The binder covers a patch of alanine–tRNA ligase from Enterobacteriaceae where a β-strand runs beside a helix. Hydrophobic side chains line the space between them, and charged and polar residues sit around the rim.

Target sequence: MLATVAEGKVSLIAGVSKDVTDRVKAGELIGMVAQQVGGKGGGRPDMAQAGGTDAAALPAALASVKGWVSAKLQ

Starting binder, a 93-residue miniprotein: SNSYELKVALIFVAAADKPLSKKQMKAFRKIARIFMRAIDAGKKDYSKEEAEMEKIAKENNIILLPALLPYDKKGNGTLTVGGETEKLKLKPQ

This is the structural model for those sequences.
Amino acid sequence: MLATVAEGKVSLIAGVSKDVTDRVKAGELIGMVAQQVGGKGGGRPDMAQAGGTDAAALPAALASVKGWVSAKLQ
Amino acid sequence: SNSYELKVALIFVAAADKPLSKKQMKAFRKIARIFMRAIDAGKKDYSKEEAEMEKIAKENNIILLPALLPYDKKGNGTLTVGGETEKLKLKPQ
């Protein structure tokens, strides 16, 4: 997932390799992260984008990625 | 020998505290292209691509959160996200 921040805003992108998109969808991952930073987004199973407005929440949102992905894989 | 099928999944998340510049947008798209080309080519070793993506991200103040998932045909995998590692069993399909 790639992201930038503009004037306290967050820009996010997620990519998932196609061999695991049946288990982890980039649109769902980016939605989970975007929700935590006051935003929303979507896309394809292999590539998705989002925006957000709460840059201060971004470290916690990024820290939640591993647990979320792990749960989707198991 | 010890042959088994390994698959690599790369899920990456990044953020920066600055307004998005045209240069940063170009870097952002370049990183995404490197990742997608490697995945489409079916590569099993992404170390060179990951190093290139990390260099571009660092040079352009983009936060990159790489996720790597080598796993075998039995579903035994090792998930690494941002340097933190967990062994897991992938759900059957």
């Amino acid at each position: 997932m790639l992201a930038t921040v503009a004037e306290g805003k967050v820009s996010l992108i997620a990519g998932v390799s196609k061999d695991v998109t049946d288990r982890v969808k980039a649109g769902e991952l980016i939605g989970m992260v975007a929700q935590q930073v006051g935003g929303k987004g979507g896309g394809r199973p292999d590539m998705a984008q989002a925006g957000g407005t709460d840059a201060a929440a971004l470290p916690a949102a990024l820290a939640s990625v591993k647990g979320w992905v792990s749960a989707k894989l198991q | 020998s010890n042959s088994y099928e390994l698959k690599v999944a790369l899920i990456f998340v990044a953020a920066a505290d600055k307004p998005l510049s045209k240069k940063q947008m170009k870097a952002f798209r370049k990183i995404a292209r490197i990742f997608m080309r490697a995945i489409d080519a079916g590569k099993k070793d992404y170390s060179k691509e990951e190093a290139e993506m990390e260099k571009i991200a660092k040079e352009n103040n983009i936060i990159l959160l790489p996720a790597l998932l080598p796993y075998d045909k039995k579903g035994n995998g090792t998930l690494t996200v941002g340097g933190e590692t967990e062994k897991l069993k992938l759900k059957p399909q």

All structures and binding effects here are computed from models, not measured. Each step edits the parent sequence, meaning the best design so far.

## Step 1: Two loops of contact and a helix

The edits are Pro19→Tyr, Phe28→Tyr and Lys89→Tyr. Phe28, in the binder's first helix, rests on target Ile13, while the other two only graze the target. Once these are introduced, the predicted interaction weakens sharply. No reliable pose emerges. A hydroxyl may be unwelcome beside the nonpolar Ile13, but any of the tyrosines could be responsible.

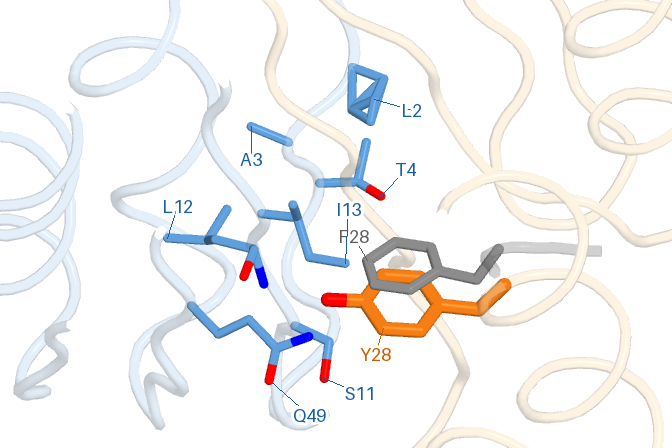
Phe28→Tyr near target Ser11, Leu12 and Ile13, with the old side chain gray, the new one orange and target residues blue. These views use one predicted model apiece and draw its polar contacts as dashes; the description keeps to bonds found in a majority of the models.

## Step 2: Strand 2 and the tail

Tyr71→Lys, Leu90→Lys and Gln93→Phe replace residues that lie against target Val20, lie against Arg23, and brush Asp22 and Arg23, respectively. The variant's predicted performance is on par with the parent sequence. None of the new residues holds a contact, but the binder sits differently, which may offset the loss.

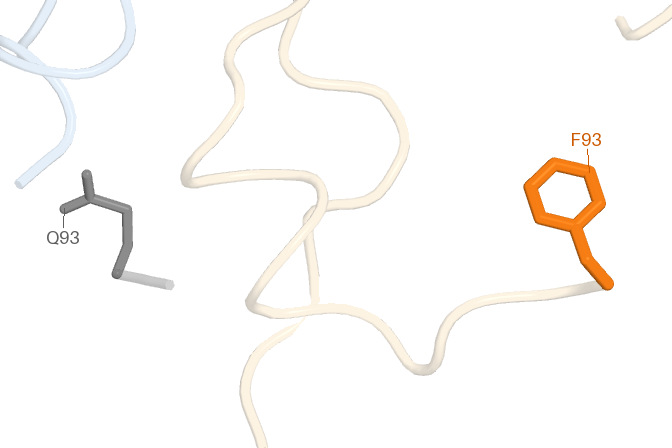
Gln93→Phe, with no target residue close enough to draw.

## Step 3: Positions 7, 18 and 39

Lys7→Ala and Ile39→Leu alter contacts with target Asp19 and Ser17, while Lys18→Glu changes a binder residue with no steady partner. The computed outcome is flat for binding. In a different pose, Ala7 and Leu39 skim target Ser17 and Glu18 skims Lys9, suggesting that the original contacts are dispensable.

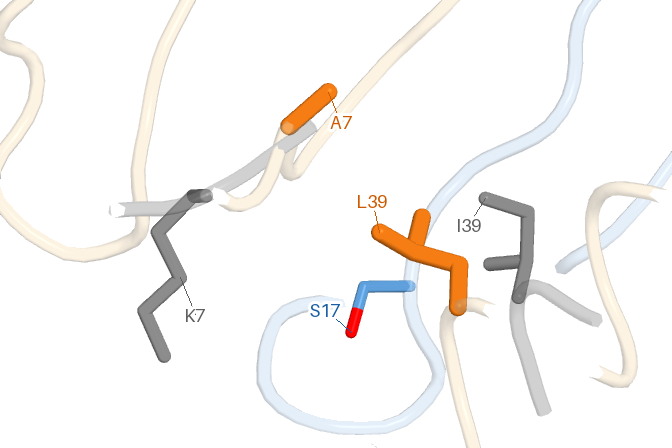
Ile39→Leu and Lys7→Ala near target Ser17.

## Step 4: Positions 20, 28 and 79

Leu20→Val changes a loop residue without a firm contact, Phe28→Thr removes the ring on target Ile13, and Leu79→Phe enlarges a residue on target Val69, Ser70 and Leu73. This variant may well bind far less tightly than the parent sequence. The model finds no convincing pose. Threonine may cover too little, or phenylalanine may crowd the target helix.

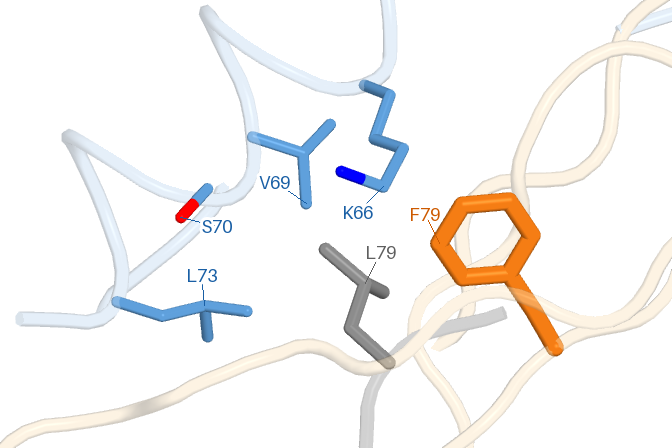
Leu79→Phe overlaid on the parent pose, beside target Lys66, Val69, Ser70 and Leu73.

## Step 5: Positions 19, 28 and 90

Pro19→His, Phe28→Ile and Leu90→Gln replace a light touch on target Val5 and packing against Ile13 and Arg23. The prediction is strongly unfavorable, with no dependable pose. Isoleucine keeps position 28 hydrophobic, so the ring's shape may matter, though the accompanying edits cloud that inference.

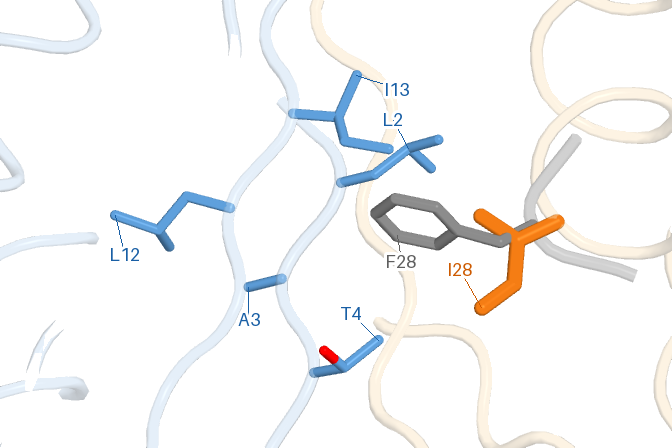
Phe28→Ile near target Leu12 and Ile13.

## Step 6: Positions 20, 65 and 92

Leu65→Val shortens a side chain resting on target Leu62 and Val65. Alongside come Leu20→Val, at a position without steady contact, and Pro92→Trp, at one grazing target Arg23. Carrying these, the binder forms a much weaker predicted interaction, and its placement is uncertain. Valine at 65 may fall short of the target helix.

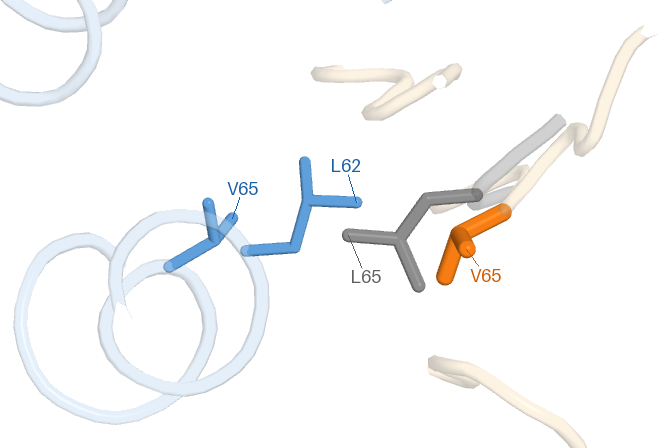
Leu65→Val overlaid on the parent pose, beside target Leu62 and Val65.

## Step 7: Positions 19, 35 and 64

Phe35→Trp enlarges a helix residue lying on target Gly15 and Val16. Pro19→Ala replaces a slight contact with target Val5, and Leu64→Phe a residue with none. With these in place, the predicted interaction strengthens, and the variant becomes the parent sequence.

Trp35 keeps the old contacts, reaches target Ser17 and Met47, and hydrogen-bonds to the backbone of Asp46. Glycine leaves room for a broad ring, and indole offers an NH that phenylalanine lacks. Ala19 and Phe64 make no steady contact, so tryptophan is the likeliest contributor, though it is not tested alone. The gain comes despite binder Asp40 losing its salt bridge to target Lys18.

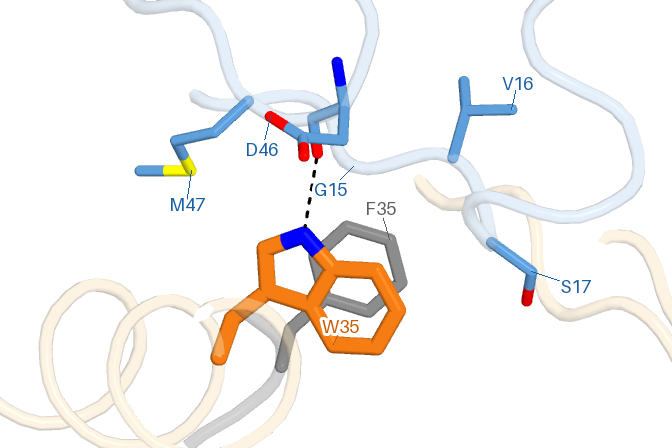
Phe35→Trp among target Gly15, Val16, Ser17, Asp46 and Met47.

## Step 8: Positions 16, 17 and 91

Ala16→Tyr and Asp17→Glu enlarge residues that skim target Lys9 to Ser11. Lys91→Arg changes one that hydrogen-bonds to target Arg23 and Leu73 and leans on Gln74. The variant performs worse in the model. Tyr16 reaches target Ala55 and Leu58, and Glu17 and Arg91 add hydrogen bonds. However, Arg91 brings positive charge close to target Arg23, and Trp35 loses its packing on Gly15 to Ser17, which probably outweighs the additions.

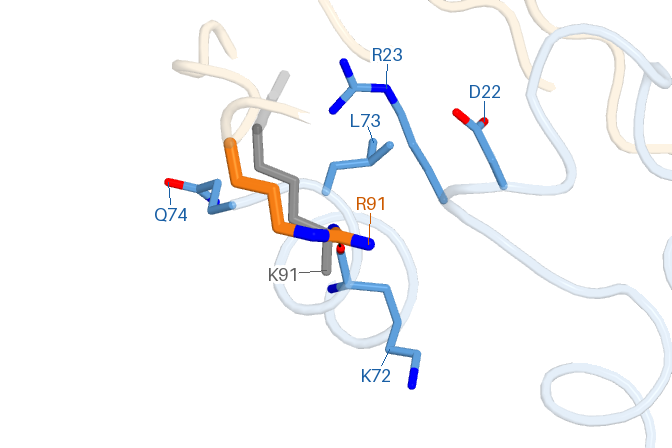
Lys91→Arg near target Arg23, Lys72, Leu73 and Gln74.

## Step 9: Three loop residues

Ser3→Pro, Leu6→Lys and Leu20→Thr all change residues with no steady target contact. The computed outcome is strongly positive for binding, and this becomes the parent sequence, retaining the step 7 edits.

The new residues make no steady contact either. Elsewhere, binder Ile11 gains target Leu73 and Lys91 settles against Arg23, while Phe28 and Leu79 each lose a contact. These shifts do not readily explain so large a gain. Replacing loop leucines with polar residues may help the binder's own fold.

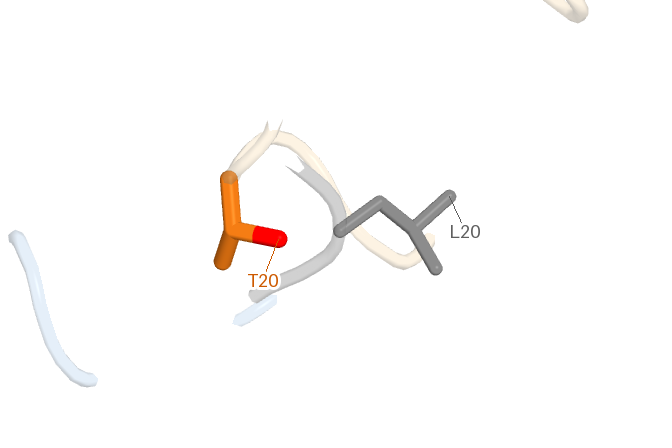
Leu20→Thr, with no target residue close enough to draw.

## Step 10: Positions 35, 46 and 88

Trp35→Met removes the indole from the target strand, Tyr46→Lys replaces a ring on target Ser17, and Leu88→Gly deletes a side chain on Leu73 and Gln74. This variant may well bind far less tightly. Met35 lies toward target Ile13 and lacks the hydrogen bond to Asp46, Lys46 only brushes Ser17, and Gly88 loses contact. Thinner packing on both strand and helix is the likely cost.

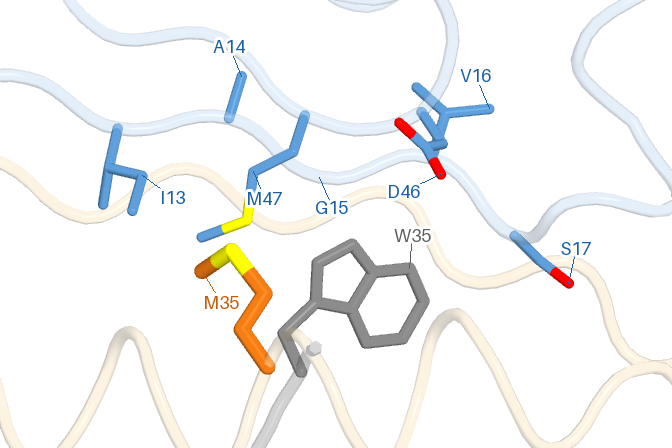
Trp35→Met beside target Ile13 to Ser17, Asp46 and Met47.

## Step 11: Positions 63, 86 and 89

Ile63→Leu changes a residue on target Leu62, and Lys89→Arg one grazing Leu73 and Gln74. Glu86→Asn removes a salt bridge to target Lys66 and hydrogen bonds to Ser70 and Gln74. The prediction is unfavorable. Leu63 adds target Leu58, Arg89 hydrogen-bonds to Arg23, and binder Glu84 takes over the salt bridge. Still, the shorter, neutral Asn86 holds nothing, plausibly the larger effect.

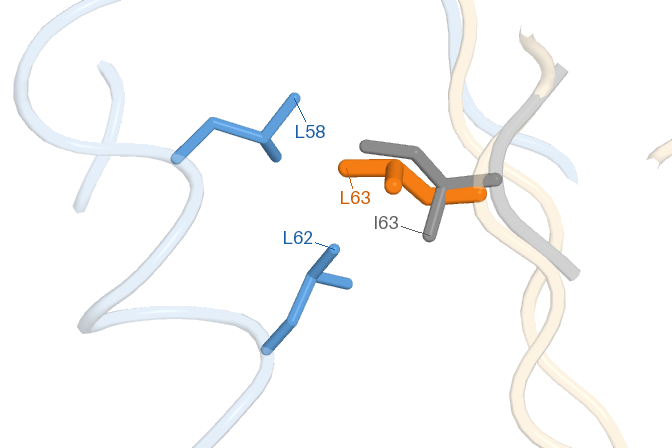
Ile63→Leu beside target Leu58 and Leu62.

## Step 12: Positions 14, 65 and 93

Ala14→Phe alters a residue whose backbone pairs with target Ile13, Leu65→Ile one on Leu62 and Val65, and Gln93→Tyr one hydrogen-bonded to Asp22. Carrying these, the binder has a weaker predicted interaction. Phe14 adds nothing to the backbone bond, and Tyr93 trades its hydrogen bond for packing. Ile65 loses target Val65, perhaps because earlier branching shortens its reach.

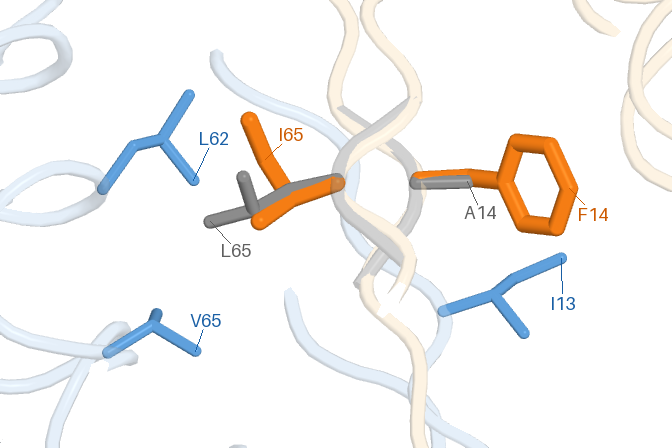
Ala14→Phe and Leu65→Ile near target Ile13, Leu62 and Val65.

## Step 13: Positions 71, 90 and 92

Tyr71→Arg replaces a ring on target Asp19 and Val20, Leu90→Asp a side chain on Arg23 and Leu73, and Pro92→Thr a faint touch on Arg23. Once these are made, the modelled interaction weakens greatly. All three lack steady contacts, and binder Lys91 loses its backbone bond to target Leu73. Charged replacements at 71 and 90 were tolerated in step 2, so their cost may depend on the pose and surrounding sequence.

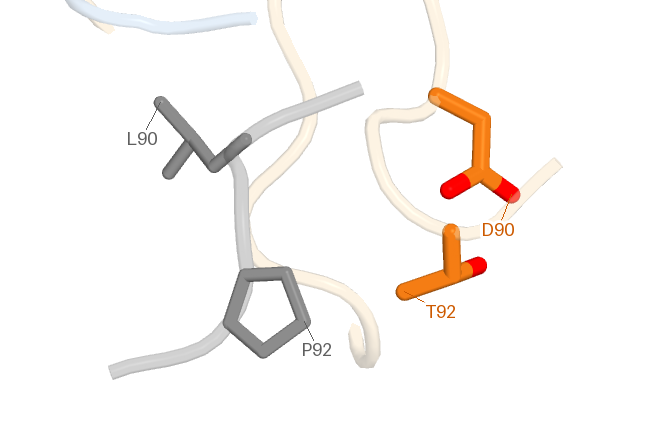
Leu90→Asp and Pro92→Thr, with no target residue close enough to draw.

## Step 14: Positions 10, 15 and 86

Leu10→Phe and Ala15→Val enlarge first-strand residues that hydrogen-bond to target Ser17 and pack against Leu58, respectively. Glu86→Trp replaces the acid bridging to target Lys66. The variant's predicted performance is far worse, with no trustworthy pose. Extra bulk may disturb strand pairing, and tryptophan cannot form the salt bridge.

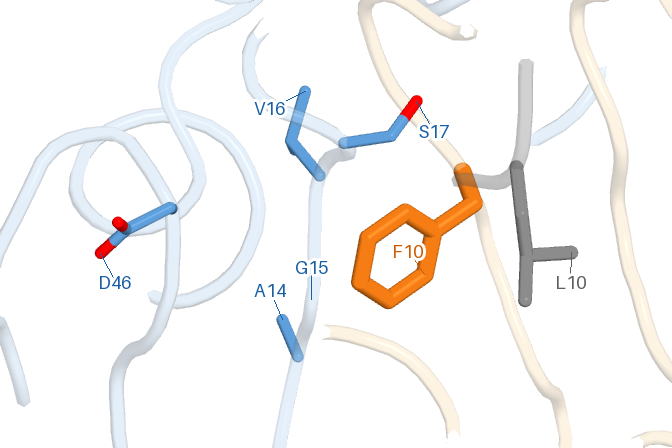
Leu10→Phe overlaid on the parent pose, near target Ala14 to Ser17 and Asp46.

## Step 15: Positions 39, 41 and 81

Ile39→Val trims a residue on target Lys18 and Asp46, Ala41→Glu changes one without contacts, and Val81→Met lengthens one on Lys66. The computed outcome is flat, so the parent sequence stays. Val39 adds target Ser17, Met81 adds Val65, Glu41 stays free, and binder Asp40 pairs with target Arg44. These peripheral gains apparently count for little.

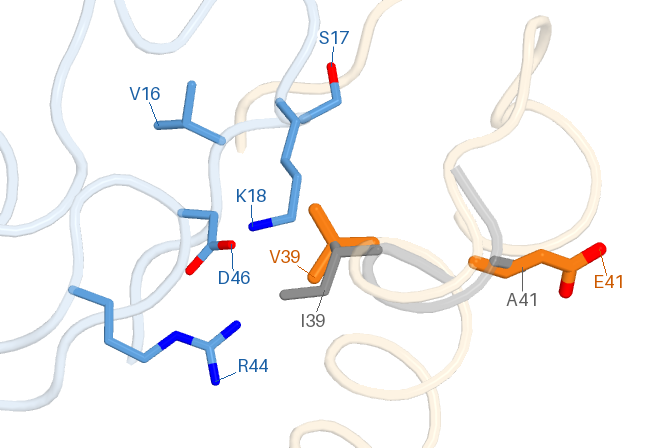
Ile39→Val and Ala41→Glu near target Ser17, Lys18, Arg44 and Asp46.

## Step 16: Strands 3 and 4

Leu79→Asp, Glu84→Gln and Leu88→Phe change residues along the target helix, touching Ser70 and Leu73, Lys66, and Leu73 and Gln74, respectively. This variant may well bind far less tightly. The pose shifts and Asp79 pairs with target Lys66, but Gln84 and Phe88 lose contact. One salt bridge seems a poor exchange for hydrophobic cover over target Leu73.

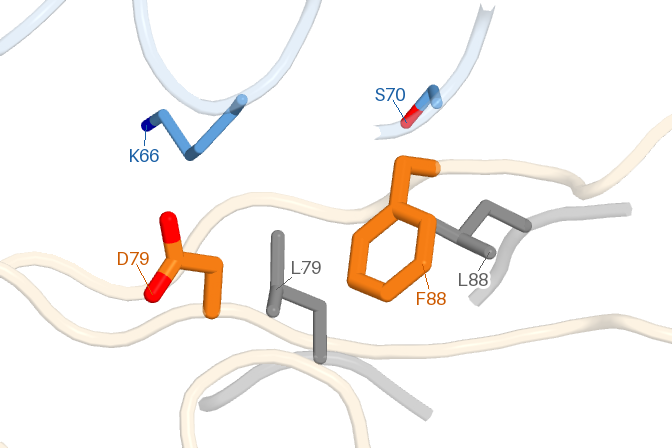
Leu79→Asp and Leu88→Phe near target Lys66 and Ser70.

## Step 17: Positions 16, 65 and 90

Ala16→Ile changes a residue backbone-paired with target Ser11, Leu65→Trp one on Leu62 and Val65, and Leu90→Lys one on Arg23 and Leu73. The prediction is strongly unfavorable. Ile16 keeps its backbone bond, Lys90 loses contact, and Trp65 leaves target Leu62 for Val65, Lys66 and Val69. Binder Ile11 and Val13 also lose packing, suggesting that the large ring props the interface open.

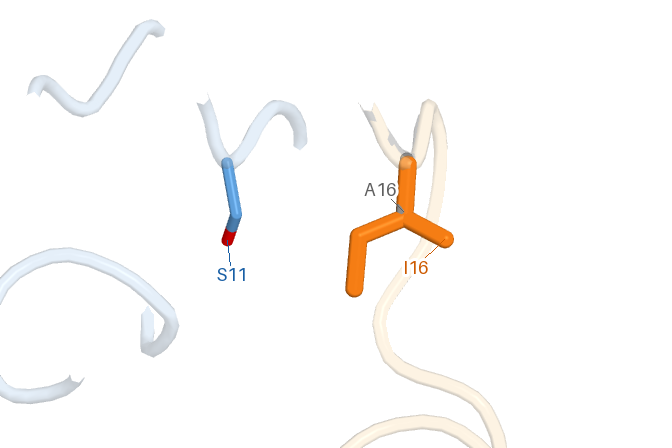
Ala16→Ile beside target Ser11.

## Step 18: Positions 28, 86 and 88

Phe28→Pro removes the ring on target Ser11 and Ile13, Glu86→Ser the acid facing Lys66, and Leu88→Phe the leucine on Leu73 and Gln74. Carrying these, the binder forms a much weaker predicted interaction. In a shifted pose, Pro28 only skims the target, Ser86 keeps a hydrogen bond to Lys66, and Phe88 retains just Leu73. Proline may also distort the binder's helix.

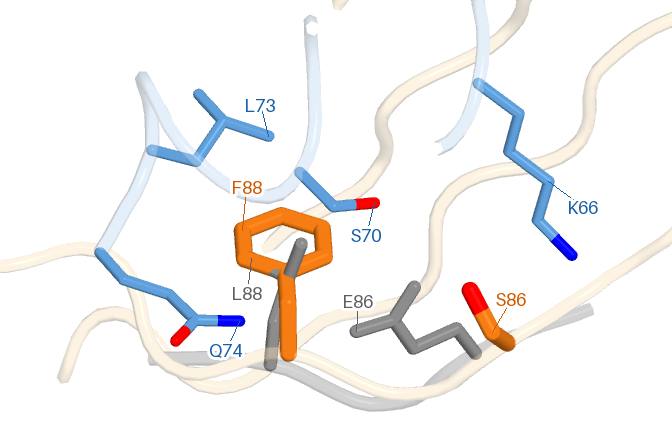
Glu86→Ser and Leu88→Phe beside target Lys66, Ser70, Leu73 and Gln74.

## Step 19: Positions 10, 79 and 91

Leu10→Ala shrinks the residue backbone-paired with target Ser17, Leu79→Tyr enlarges one on Ser70 and Leu73, and Lys91→Glu reverses the charge beside Arg23 and Gln74. With these introduced, the predicted interaction weakens drastically, leaving no credible pose. Position 79 may again lack room for a ring, though the other edits could equally be responsible.

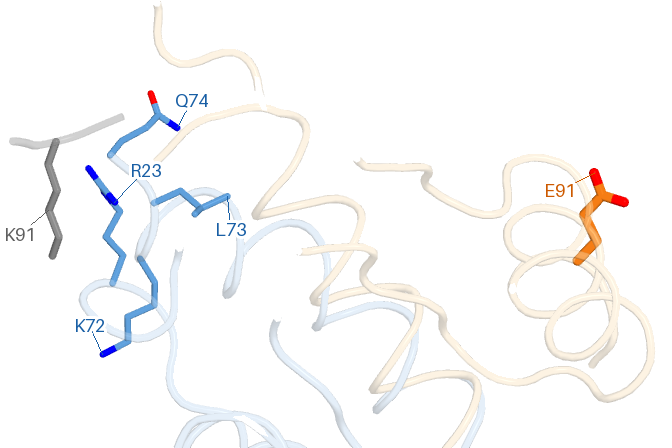
Lys91→Glu overlaid on the parent pose, near target Arg23, Lys72, Leu73 and Gln74.

## What this target wants

The best design comes from step 9. It carries Ser3→Pro, Leu6→Lys, Pro19→Ala, Leu20→Thr, Phe35→Trp and Leu64→Phe, and is predicted to bind far better than the start, with a confidently modelled interface.

Its sequence: SNPYEKKVALIFVAAADKATSKKQMKAFRKIARIWMRAIDAGKKDYSKEEAEMEKIAKENNIIFLPALLPYDKKGNGTLTVGGETEKLKLKPQ

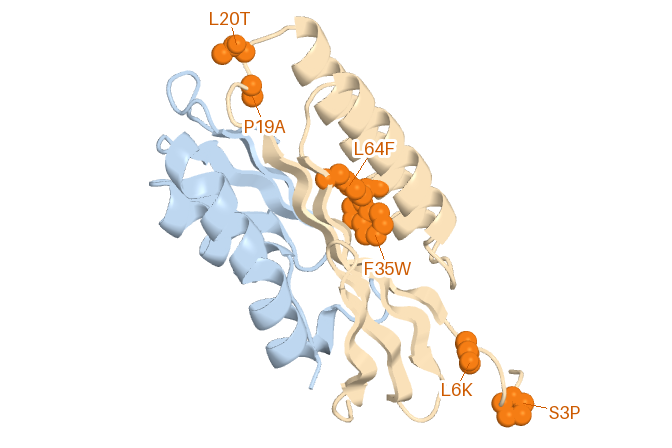
The final complex, with the target pale blue, the binder pale orange and side chains that differ from the start as orange spheres.

The predictions favor a binder whose residues 10 to 18 pair backbone to backbone with target Lys9 to Ser17, with Ile11 and Val13 filling the hydrophobic space beside the target helix. They favor aromatic cover over the target strand, with Phe28 on Ile13 and Trp35 over Gly15, hydrogen-bonded to Asp46. Along the target helix they favor leucines at binder positions 65, 79 and 88, and Glu86 reaching target Lys66, Ser70 and Gln74. In this pose, binder Tyr71, Leu90 and Lys91 cover the rim around target Val20 and Arg23.

Binder positions 39, 41 and 81 appear more forgiving, and loops without direct contacts are worth exploring. Because edits come in groups, each preference is an inference. The predictions argue against adding bulk to the pairing strand, resizing the leucines that face the target helix, removing the rings at 28 and 35, or trading hydrophobic packing for an extra salt bridge.